# Substitutions in a nanobody against a DUF2383 domain-containing protein

Target, a DUF2383 domain-containing protein: MSQDEKVAKELVETLRDGERGFTSAAEKLRDSDHPEWATLLQRLAQQRKDFSREIIDLGHEYGDDVDESGSVAASLHRGWMSLKDALTGDDADKVLEAALTGEDHAVSEYEKALEADLSAGFHEVVSRQHAAVVAARGEVKALQAAG

Starting nanobody, numbered sequentially along the chain: EVQLVESGGGLVQAGDSLRLSCTASGRTSDIVNVAWFRQAPGKEREFVSVINLYFGYTDYADSVRGRFSISADSAKNTVYLQMNSLKPEDTAVYYCAVKTEGRKGRLYSPESYDHWGQGTQVTVSS

Modelled complex:
């Protein structure tokens, strides 16, 4: 029995948390000593929005009940819980650390998804998105090392 | 489309408090930041306070820090600005503004906000 609907819902939640985390981090960094970091993080926010939309559209093709809703108040912020403290301070490095924590969580969620019993079409999408999320984490780590 | 309605302005004495409200309607799920700006006669709009609705981060202009407090009630789509220990220098029209997802720009700059209320007058007499 396919686990597509359950996994799609979990990934969409993870992607929404990442979209919101990167959006807020980029906004903070734009007013910091590192506006160029904000450019990368904003691009990653868009990537997560695009990824969640891709999964939602695929769920509609399969008749799964996956939606893009999730009021800001309903979001769990898993992996991103340290971001509020980082945003409160003036330390751009803490913002990157919070983003890396969020990315570690996203990678972990994709690894779990790839272990599930997924349809071939959905598995291909998840595998491609996983590779992109791993690459994005590497980009954020590179900013941290250069800083 | 997002519409914003401010309320709560008025005439008060120095040392008094006021609470401003900003209620959003329409497509509110895209709102990332809600900010208050103010404009005194003959001056540019200046930043007062901001709240990030995703994570609850707040910030304030130095001139109001410790006296003003911003908060949100997501169930009512409303953001509040509690203004304590008011001074004559706080006299201005206060504007609520929102910054939605994908909007680029600096958090403290009025040009970065894509929807604005009509403003509410706050007058503080000495």
């Amino acid at each position: 029995m396919s686990q597509d609907e359950k996994v799609a819902k979990e990934l969409v939640e993870t992607l929404r948390d990442g979209e919101r985390g990167f959006t807020s981090a980029a906004e903070k960094l734009r007013d910091s000593d590192h506006p160029e970091w904000a450019t990368l993080l904003q691009r990653l926010a868009q990537q997560r929005k695009d990824f969640s939309r891709e999964i939602i559209d695929l769920g509609h093709e399969y008749g799964d009940d996956v939606d893009e809703s999730g009021s800001v108040a309903a979001s769990l912020h898993r992996g991103w819980m340290s971001l509020k403290d980082a945003l409160t301070g003036d330390d751009a490095d803490k913002v990157l650390e919070a983003a890396l924590t969020g990315e570690d969580h996203a990678v972990s969620e994709y690894e779990k998804a790839l272990e599930a019993d997924l349809s071939a079409g959905f598995h291909e999408v998840v595998s491609r998105q996983h590779a992109a999320v791993v690459a994005a984490r590497g980009e954020v780590k590179a900013l941290q090392a250069a800083g | 489309e997002v519409q914003l309605v401010e309320s709560g302005g008025g005439l008060v004495q120095a040392g008094d408090s006021l609470r401003l409200s900003c209620t959003a309607s329409g497509r509110t799920s895209d709102i990332v930041n809600v900010a208050w700006f103010r404009q005194a006669p003959g001056k540019e709009r200046e930043f007062v306070s901001v709240i990030n609705l995703y994570f609850g981060y707040t910030d304030y202009a130095d001139s109001v820090r410790g006296r003003f407090s911003i908060s949100a009630d997501s169930a009512k789509n409303t953001v509040y600005l509690q203004m304590n220990s008011l001074k004559p220098e706080d006299t201005a029209v206060y504007y609520c503004a929102v910054k939605t997802e994908g909007r680029k720009g600096r958090l403290y700059s009025p040009e970065s906000y894509d929807h604005w209320g009509q403003g509410t007058q706050v007058t503080v007499s000495s």

All structures and effects of sequence changes described here were computed predictions, not measurements.

## CDR2 and the target helices

The first step introduced F55L/Y57N/G105A. In the binder's CDR2, Phe55 lay against target Arg20, Gly21, Ser24, His77, Trp80, Leu83 and Lys84, while Tyr57 hydrogen-bonded to target Lys28 and touched Leu87 and Thr88. Gly105, in CDR3, grazed target Arg30. The modelled interaction got weaker, and the starting design remained the incumbent. The variant could not be placed reliably, but the loss of two aromatic rings was a plausible cause.

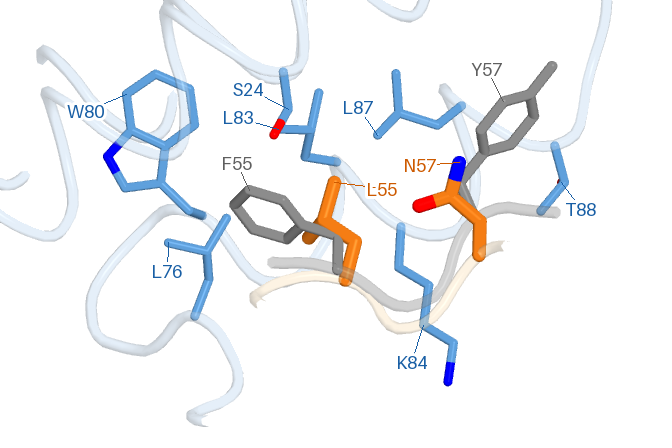
F55L/Y57N near target Ser24, Trp80, Leu83 and Leu87, with old side chains in gray, new ones in orange and target residues in blue. Here and below, any dashes link polar atoms that lie close in one sampled model; some don't hold up in repeat predictions, and the text doesn't count them.

N52G/Y57D replaced binder Asn52, which hydrogen-bonded to target Ser24, and Tyr57, the partner of target Lys28, Leu87 and Thr88. The pair was predicted to impair binding and was dropped. No dependable pose emerged. Glycine could offer no side-chain hydrogen bond, and aspartate may have been a poor neighbour for the target's leucine.

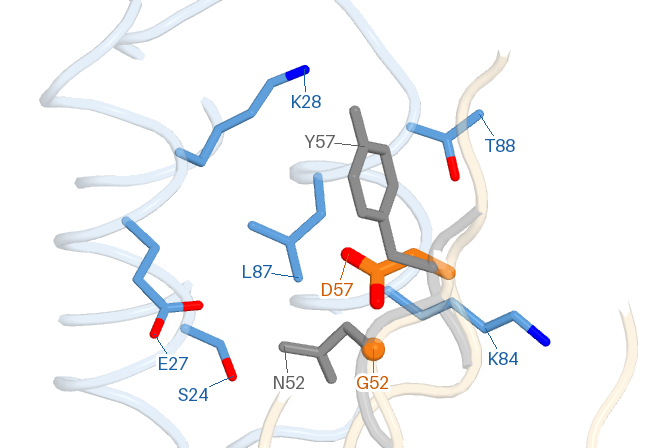
N52G/Y57D laid onto the earlier design's pose, near target Ser24, Lys28 and Leu87.

## CDR3 near target Asp31 and Gln42

K104H changed a binder lysine that only brushed target Gln42. The modelled interaction got stronger, and this variant became the incumbent. His104 rested against Gln42, suggesting that a compact ring made a better partner for the glutamine than a long, flexible chain.

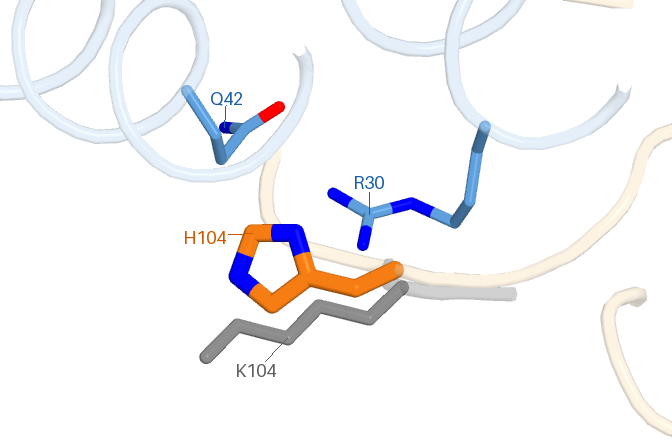
K104H beside target Arg30 and Gln42.

Y57F/R106S/L107A removed the hydroxyl of binder Tyr57 and shortened two CDR3 residues. Arg106 had formed a salt bridge with target Asp31 and a hydrogen bond to the backbone of target Arg30, and Leu107 had made a backbone hydrogen bond to Asp31. The modelled interaction became far weaker, so the incumbent stayed. The binder's placement was uncertain, and lost polar contacts could not be separated from lost bulk as the cause.

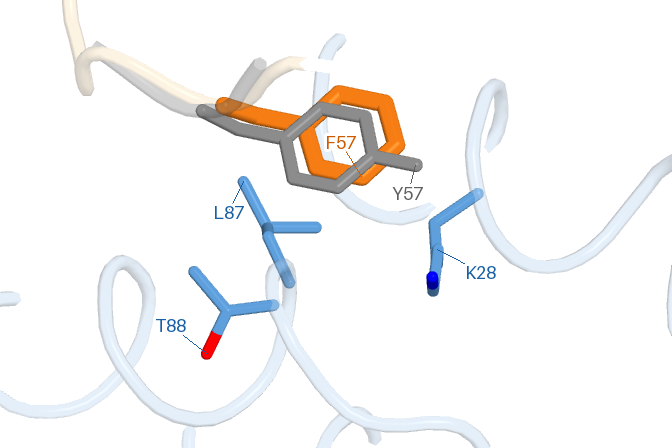
Y57F beside target Lys28, Leu87 and Thr88.

The next step made L107F alone, at the binder position with the backbone hydrogen bond to target Asp31. It was predicted to impair binding severely and was not kept. There was no reliable complex to inspect. Because phenylalanine could in principle make the same backbone bond, the likelier problem was that its ring did not fit.

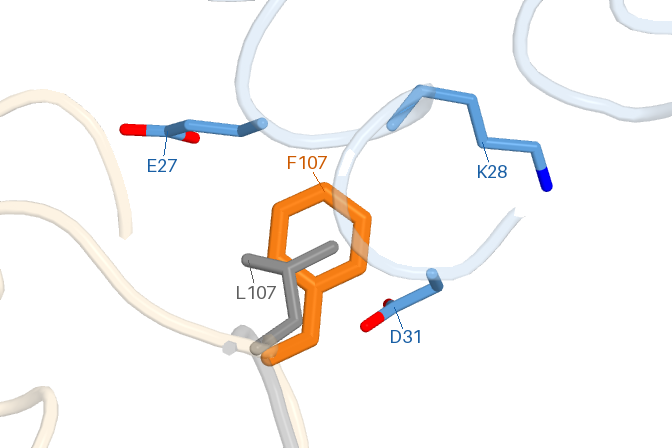
L107F near target Glu27, Lys28 and Asp31.

## The helical face from target Glu19 to Arg30

E101L/G105T altered two CDR3 positions. Binder Glu101 had formed a salt bridge with target Lys49 but also sat near the like charge of target Glu19, while Gly105 scarcely reached target Arg30. The pair was predicted to improve binding and was carried forward. Leu101 lay across target Glu19, Arg20 and Thr23, and Thr105 fitted against target Ala26, Glu27 and Gln42 and hydrogen-bonded to Arg30. Binder Asn52 and Leu107 gained contacts with target Glu27, although some others lapsed, including that of His104 with Gln42. Relief of charge repulsion and fuller coverage of the helix may both have contributed.

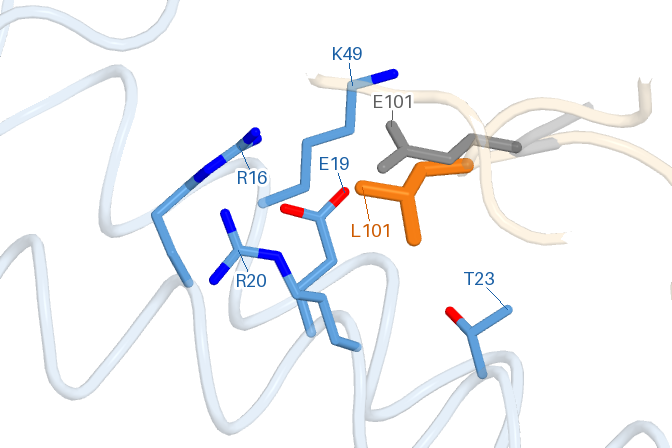
E101L among target Glu19, Arg20, Thr23 and Lys49.

Y54F/L107I followed. Binder Tyr54 had leaned on and hydrogen-bonded to target Arg20, with a backbone hydrogen bond to target His77, and Leu107 had touched target Glu27. The modelled interaction strengthened, giving a new incumbent. Phe54 kept the packing and the backbone bond but not the hydrogen bond to Arg20, and Ile107 stayed against Glu27. Binder Thr105 gained a hydrogen bond to target Gln42, while Arg106 lost its salt bridge to target Asp31. The tyrosine hydroxyl thus appeared dispensable, though neither substitution could be credited alone.

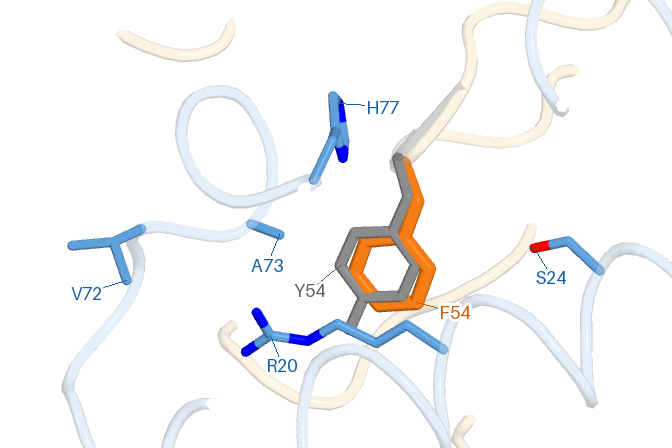
Y54F near target Arg20, Val72 and His77.

F55S/T105P struck two well-connected binder residues. Phe55 spanned target Gly21, Ser24, His77, Trp80, Leu83, Lys84 and Leu87, and Thr105 hydrogen-bonded to target Arg30 and Gln42. The modelled interaction got much weaker, and the incumbent was retained. Ser55 reached only Leu83, while Pro105 touched target Glu27 and Arg30 without either hydrogen bond. New contacts from binder Ser29 and Phe54 apparently did not make up for the missing ring and hydroxyl.

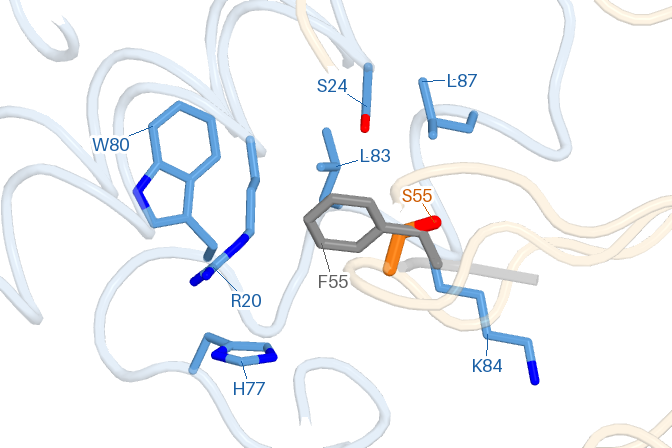
F55S facing target Ser24, Trp80, Leu83, Lys84 and Leu87.

## Around target Glu27 and Asp31

Y57F/T105G/I107A trimmed three binder side chains: Tyr57 against target Leu87, Thr105 against target Ala26, Glu27, Arg30 and Gln42, and Ile107 against Glu27. The set was predicted to impair binding greatly and was discarded. No trustworthy pose resulted. Stripping the CDR3 side chains around Glu27 was a plausible cause, but Y57F had also appeared in an earlier large decline and could not be cleared.

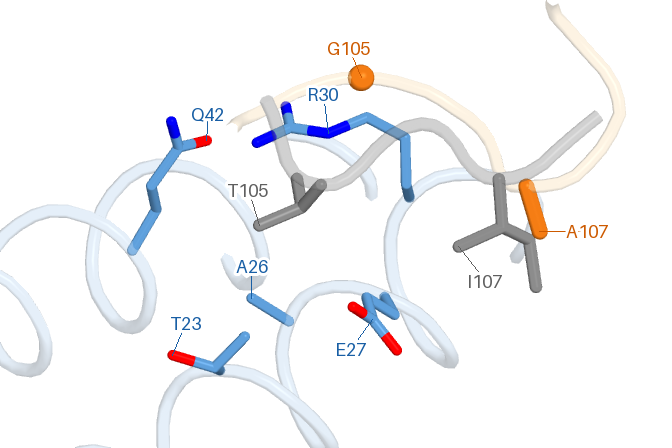
T105G/I107A laid onto the earlier design's pose, near target Ala26, Glu27, Arg30 and Gln42.

In K99Y/I107S, both replaced binder residues had engaged target Glu27, Lys99 through a salt bridge and Ile107 through packing. A much weaker modelled interaction left the incumbent in place. The complex was too uncertain to interpret, although the glutamate had presumably lost both its charge partner and some nonpolar cover.

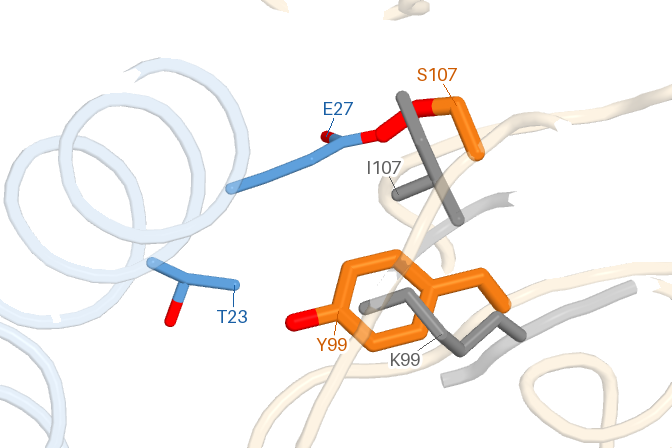
K99Y/I107S beside target Thr23 and Glu27.

T100R/H104R/Y108R placed three arginines in CDR3. Binder Thr100 had no consistent target contact, His104 lightly touched target Gln42, and Tyr108 rested on target Asp31. This step was predicted to improve binding, and all three substitutions entered the incumbent. Arg100 still had no regular partner, and Arg104 and Arg108 merely skimmed target Glu27 and Asp31, respectively. A few contacts disappeared, including a salt bridge from binder Asp30 to target Arg16. The contacts therefore did not explain the gain; longer-range attraction to the target's acidic residues was one possibility.

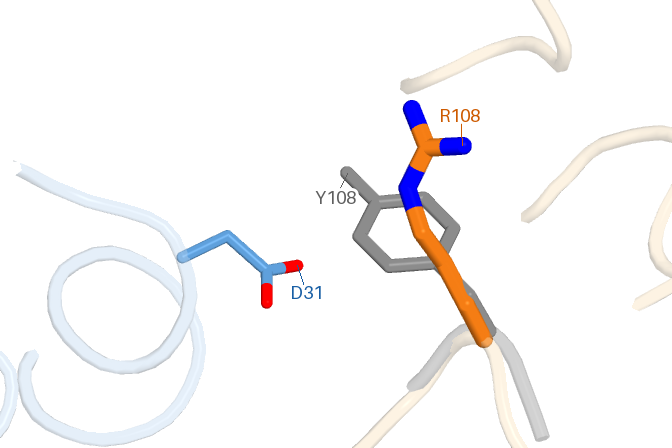
Y108R beside target Asp31.

## Around target Arg20 and the Glu68–Val72 stretch

R27F/L101Y replaced the binder's Arg27, a CDR1 residue salt-bridged to target Glu68, and Leu101, which covered target Glu19, Arg20 and Thr23. The modelled interaction weakened sharply, and neither substitution was kept. With no settled pose, the cause could have been the lost charge pair, crowding by the larger tyrosine, or both.

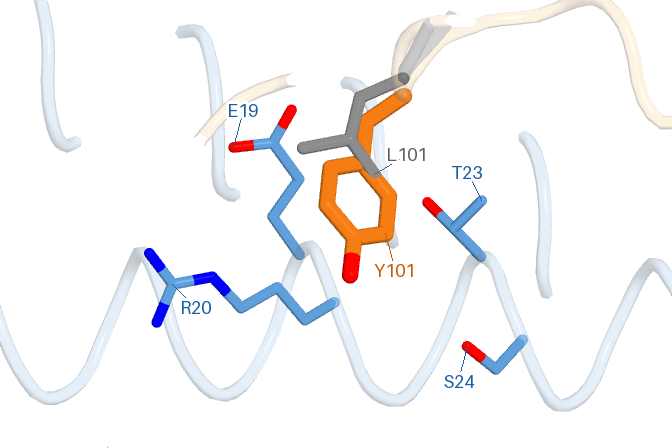
L101Y near target Glu19, Arg20 and Thr23.

F54H/R106E changed binder Phe54, then lying against target Arg20 and Val72, and Arg106, which touched target Arg30 despite their like charges. The pair was predicted to impair binding heavily, so the incumbent stood. Glu106 formed a salt bridge with Arg30, but His54 retained only the Arg20 contact, and binder Asp59 came near the like-charged target Asp31. Lost nonpolar packing on Val72 or added negative charge near Asp31 may have outweighed the new bridge.

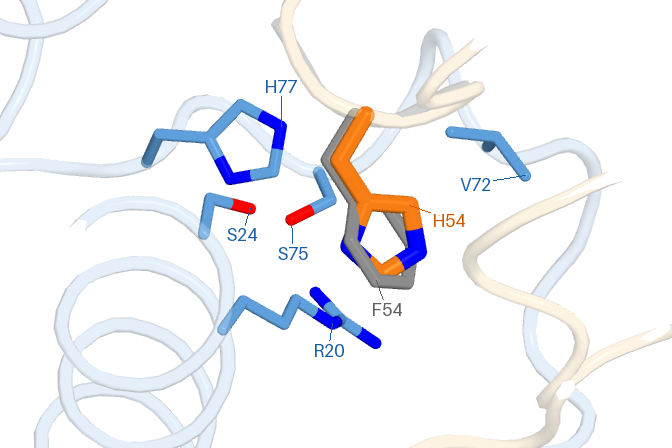
F54H near target Arg20, Val72 and His77.

L53P/F55R/R103H involved binder Leu53, in marginal contact with target Val72; Phe55, seated on the patch containing target Trp80, Leu83 and Leu87; and Arg103, against target Gln42. The modelled interaction got far weaker, and the variant was set aside. Its position on the target was unresolved. A charge on the largely nonpolar patch was a likely liability, and proline may also have distorted CDR2.

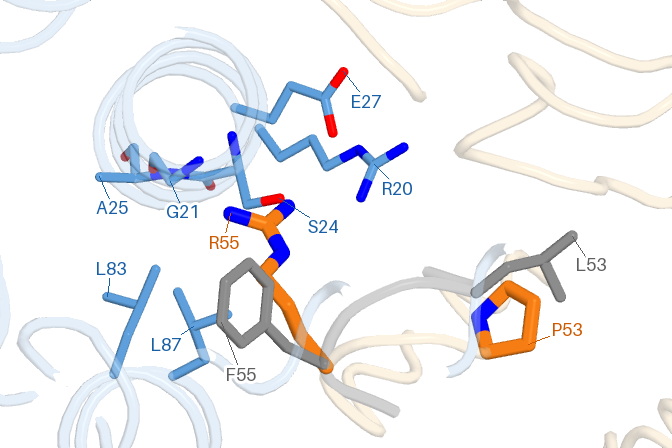
L53P/F55R laid onto the earlier design's pose, near target Gly21, Ser24, Leu83 and Leu87.

L53W/T105E enlarged binder Leu53, at the edge of target Val72, and replaced Thr105, which hydrogen-bonded to target Arg30 and touched Ala26, Glu27 and Gln42. These substitutions were predicted to impair binding substantially and were not adopted. No credible pose was obtained. Glutamate may have been too long for the threonine site or repelled by target Glu27, and the bulky tryptophan could also have contributed.

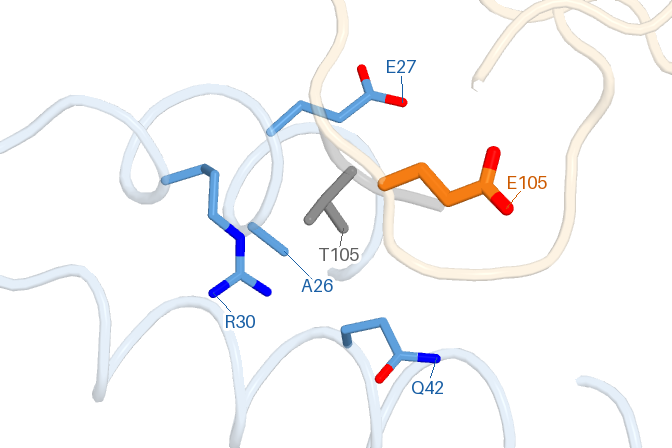
T105E laid onto the earlier design's pose, among target Ala26, Glu27, Arg30 and Gln42.

L53F changed only the binder leucine that grazed target Val72. The modelled interaction got weaker, leaving the incumbent unchanged. Phe53 made a similarly faint contact with Val72, and binder Val32 regained a contact with target Thr23. These contacts did not account for the decline.

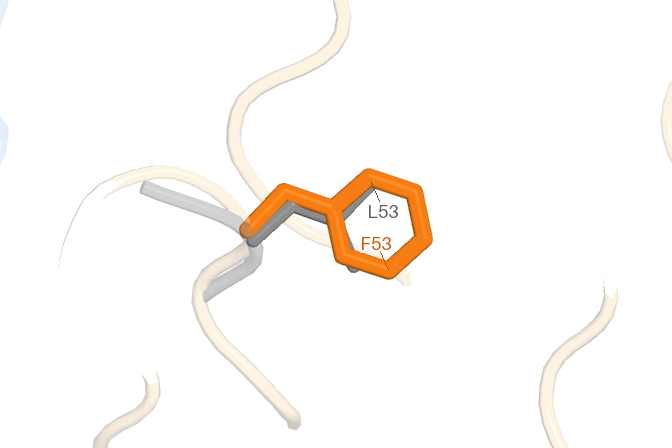
L53F, with no target residue close enough to be drawn.

## The interface as a whole

The best design carried Y54F/T100R/E101L/H104R/G105T/L107I/Y108R, with position 104 having passed from lysine through histidine to arginine. Its modelled interaction was far stronger than that of the starting nanobody, and its interface was predicted with confidence.

Best design: EVQLVESGGGLVQAGDSLRLSCTASGRTSDIVNVAWFRQAPGKEREFVSVINLFFGYTDYADSVRGRFSISADSAKNTVYLQMNSLKPEDTAVYYCAVKRLGRRTRIRSPESYDHWGQGTQVTVSS

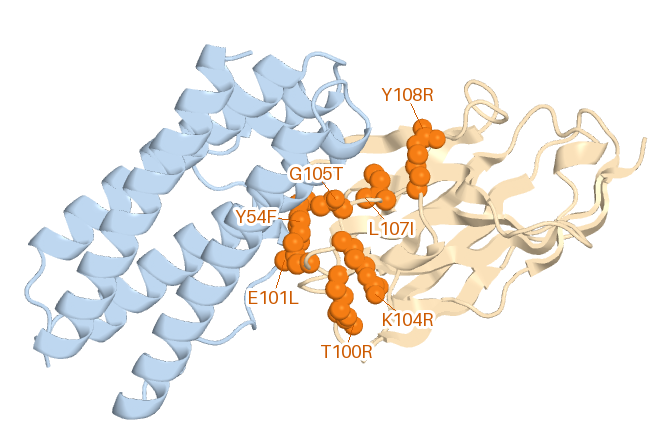
The whole final complex, with the target in pale blue, the binder in pale orange and side chains that differ from the start as orange spheres.

In CDR2, the predictions favored aromatic side chains: Phe55 on the patch formed by target Gly21, Ser24, Trp80, Leu83, Lys84 and Leu87, Phe54 on target Arg20 and Val72, and Tyr57 on target Lys28 and Leu87. In CDR3, they favored moderately sized, uncharged residues along the helix: Leu101 over target Glu19, Arg20 and Thr23, Thr105 hydrogen-bonded to target Arg30, and Ile107 against target Glu27. Polar contacts completed the site, with binder Lys99 and Asn33 engaging target Glu27, binder Asn52 engaging target Ser24, and binder Arg27 engaging target Glu68. Arginines at binder positions 100, 104 and 108 were favored as a group despite little direct contact.

The clearest things to avoid, each tested alone, were phenylalanine at binder position 107 and, less severely, at position 53. Combined substitutions also argued against replacing the rings at positions 54, 55 and 57 with smaller or polar groups, shrinking residues 105 and 107, and removing the basic partners of target Glu27 and Glu68. Overall, the predictions favored keeping the aromatic patch intact and covering the helix with closely fitting side chains.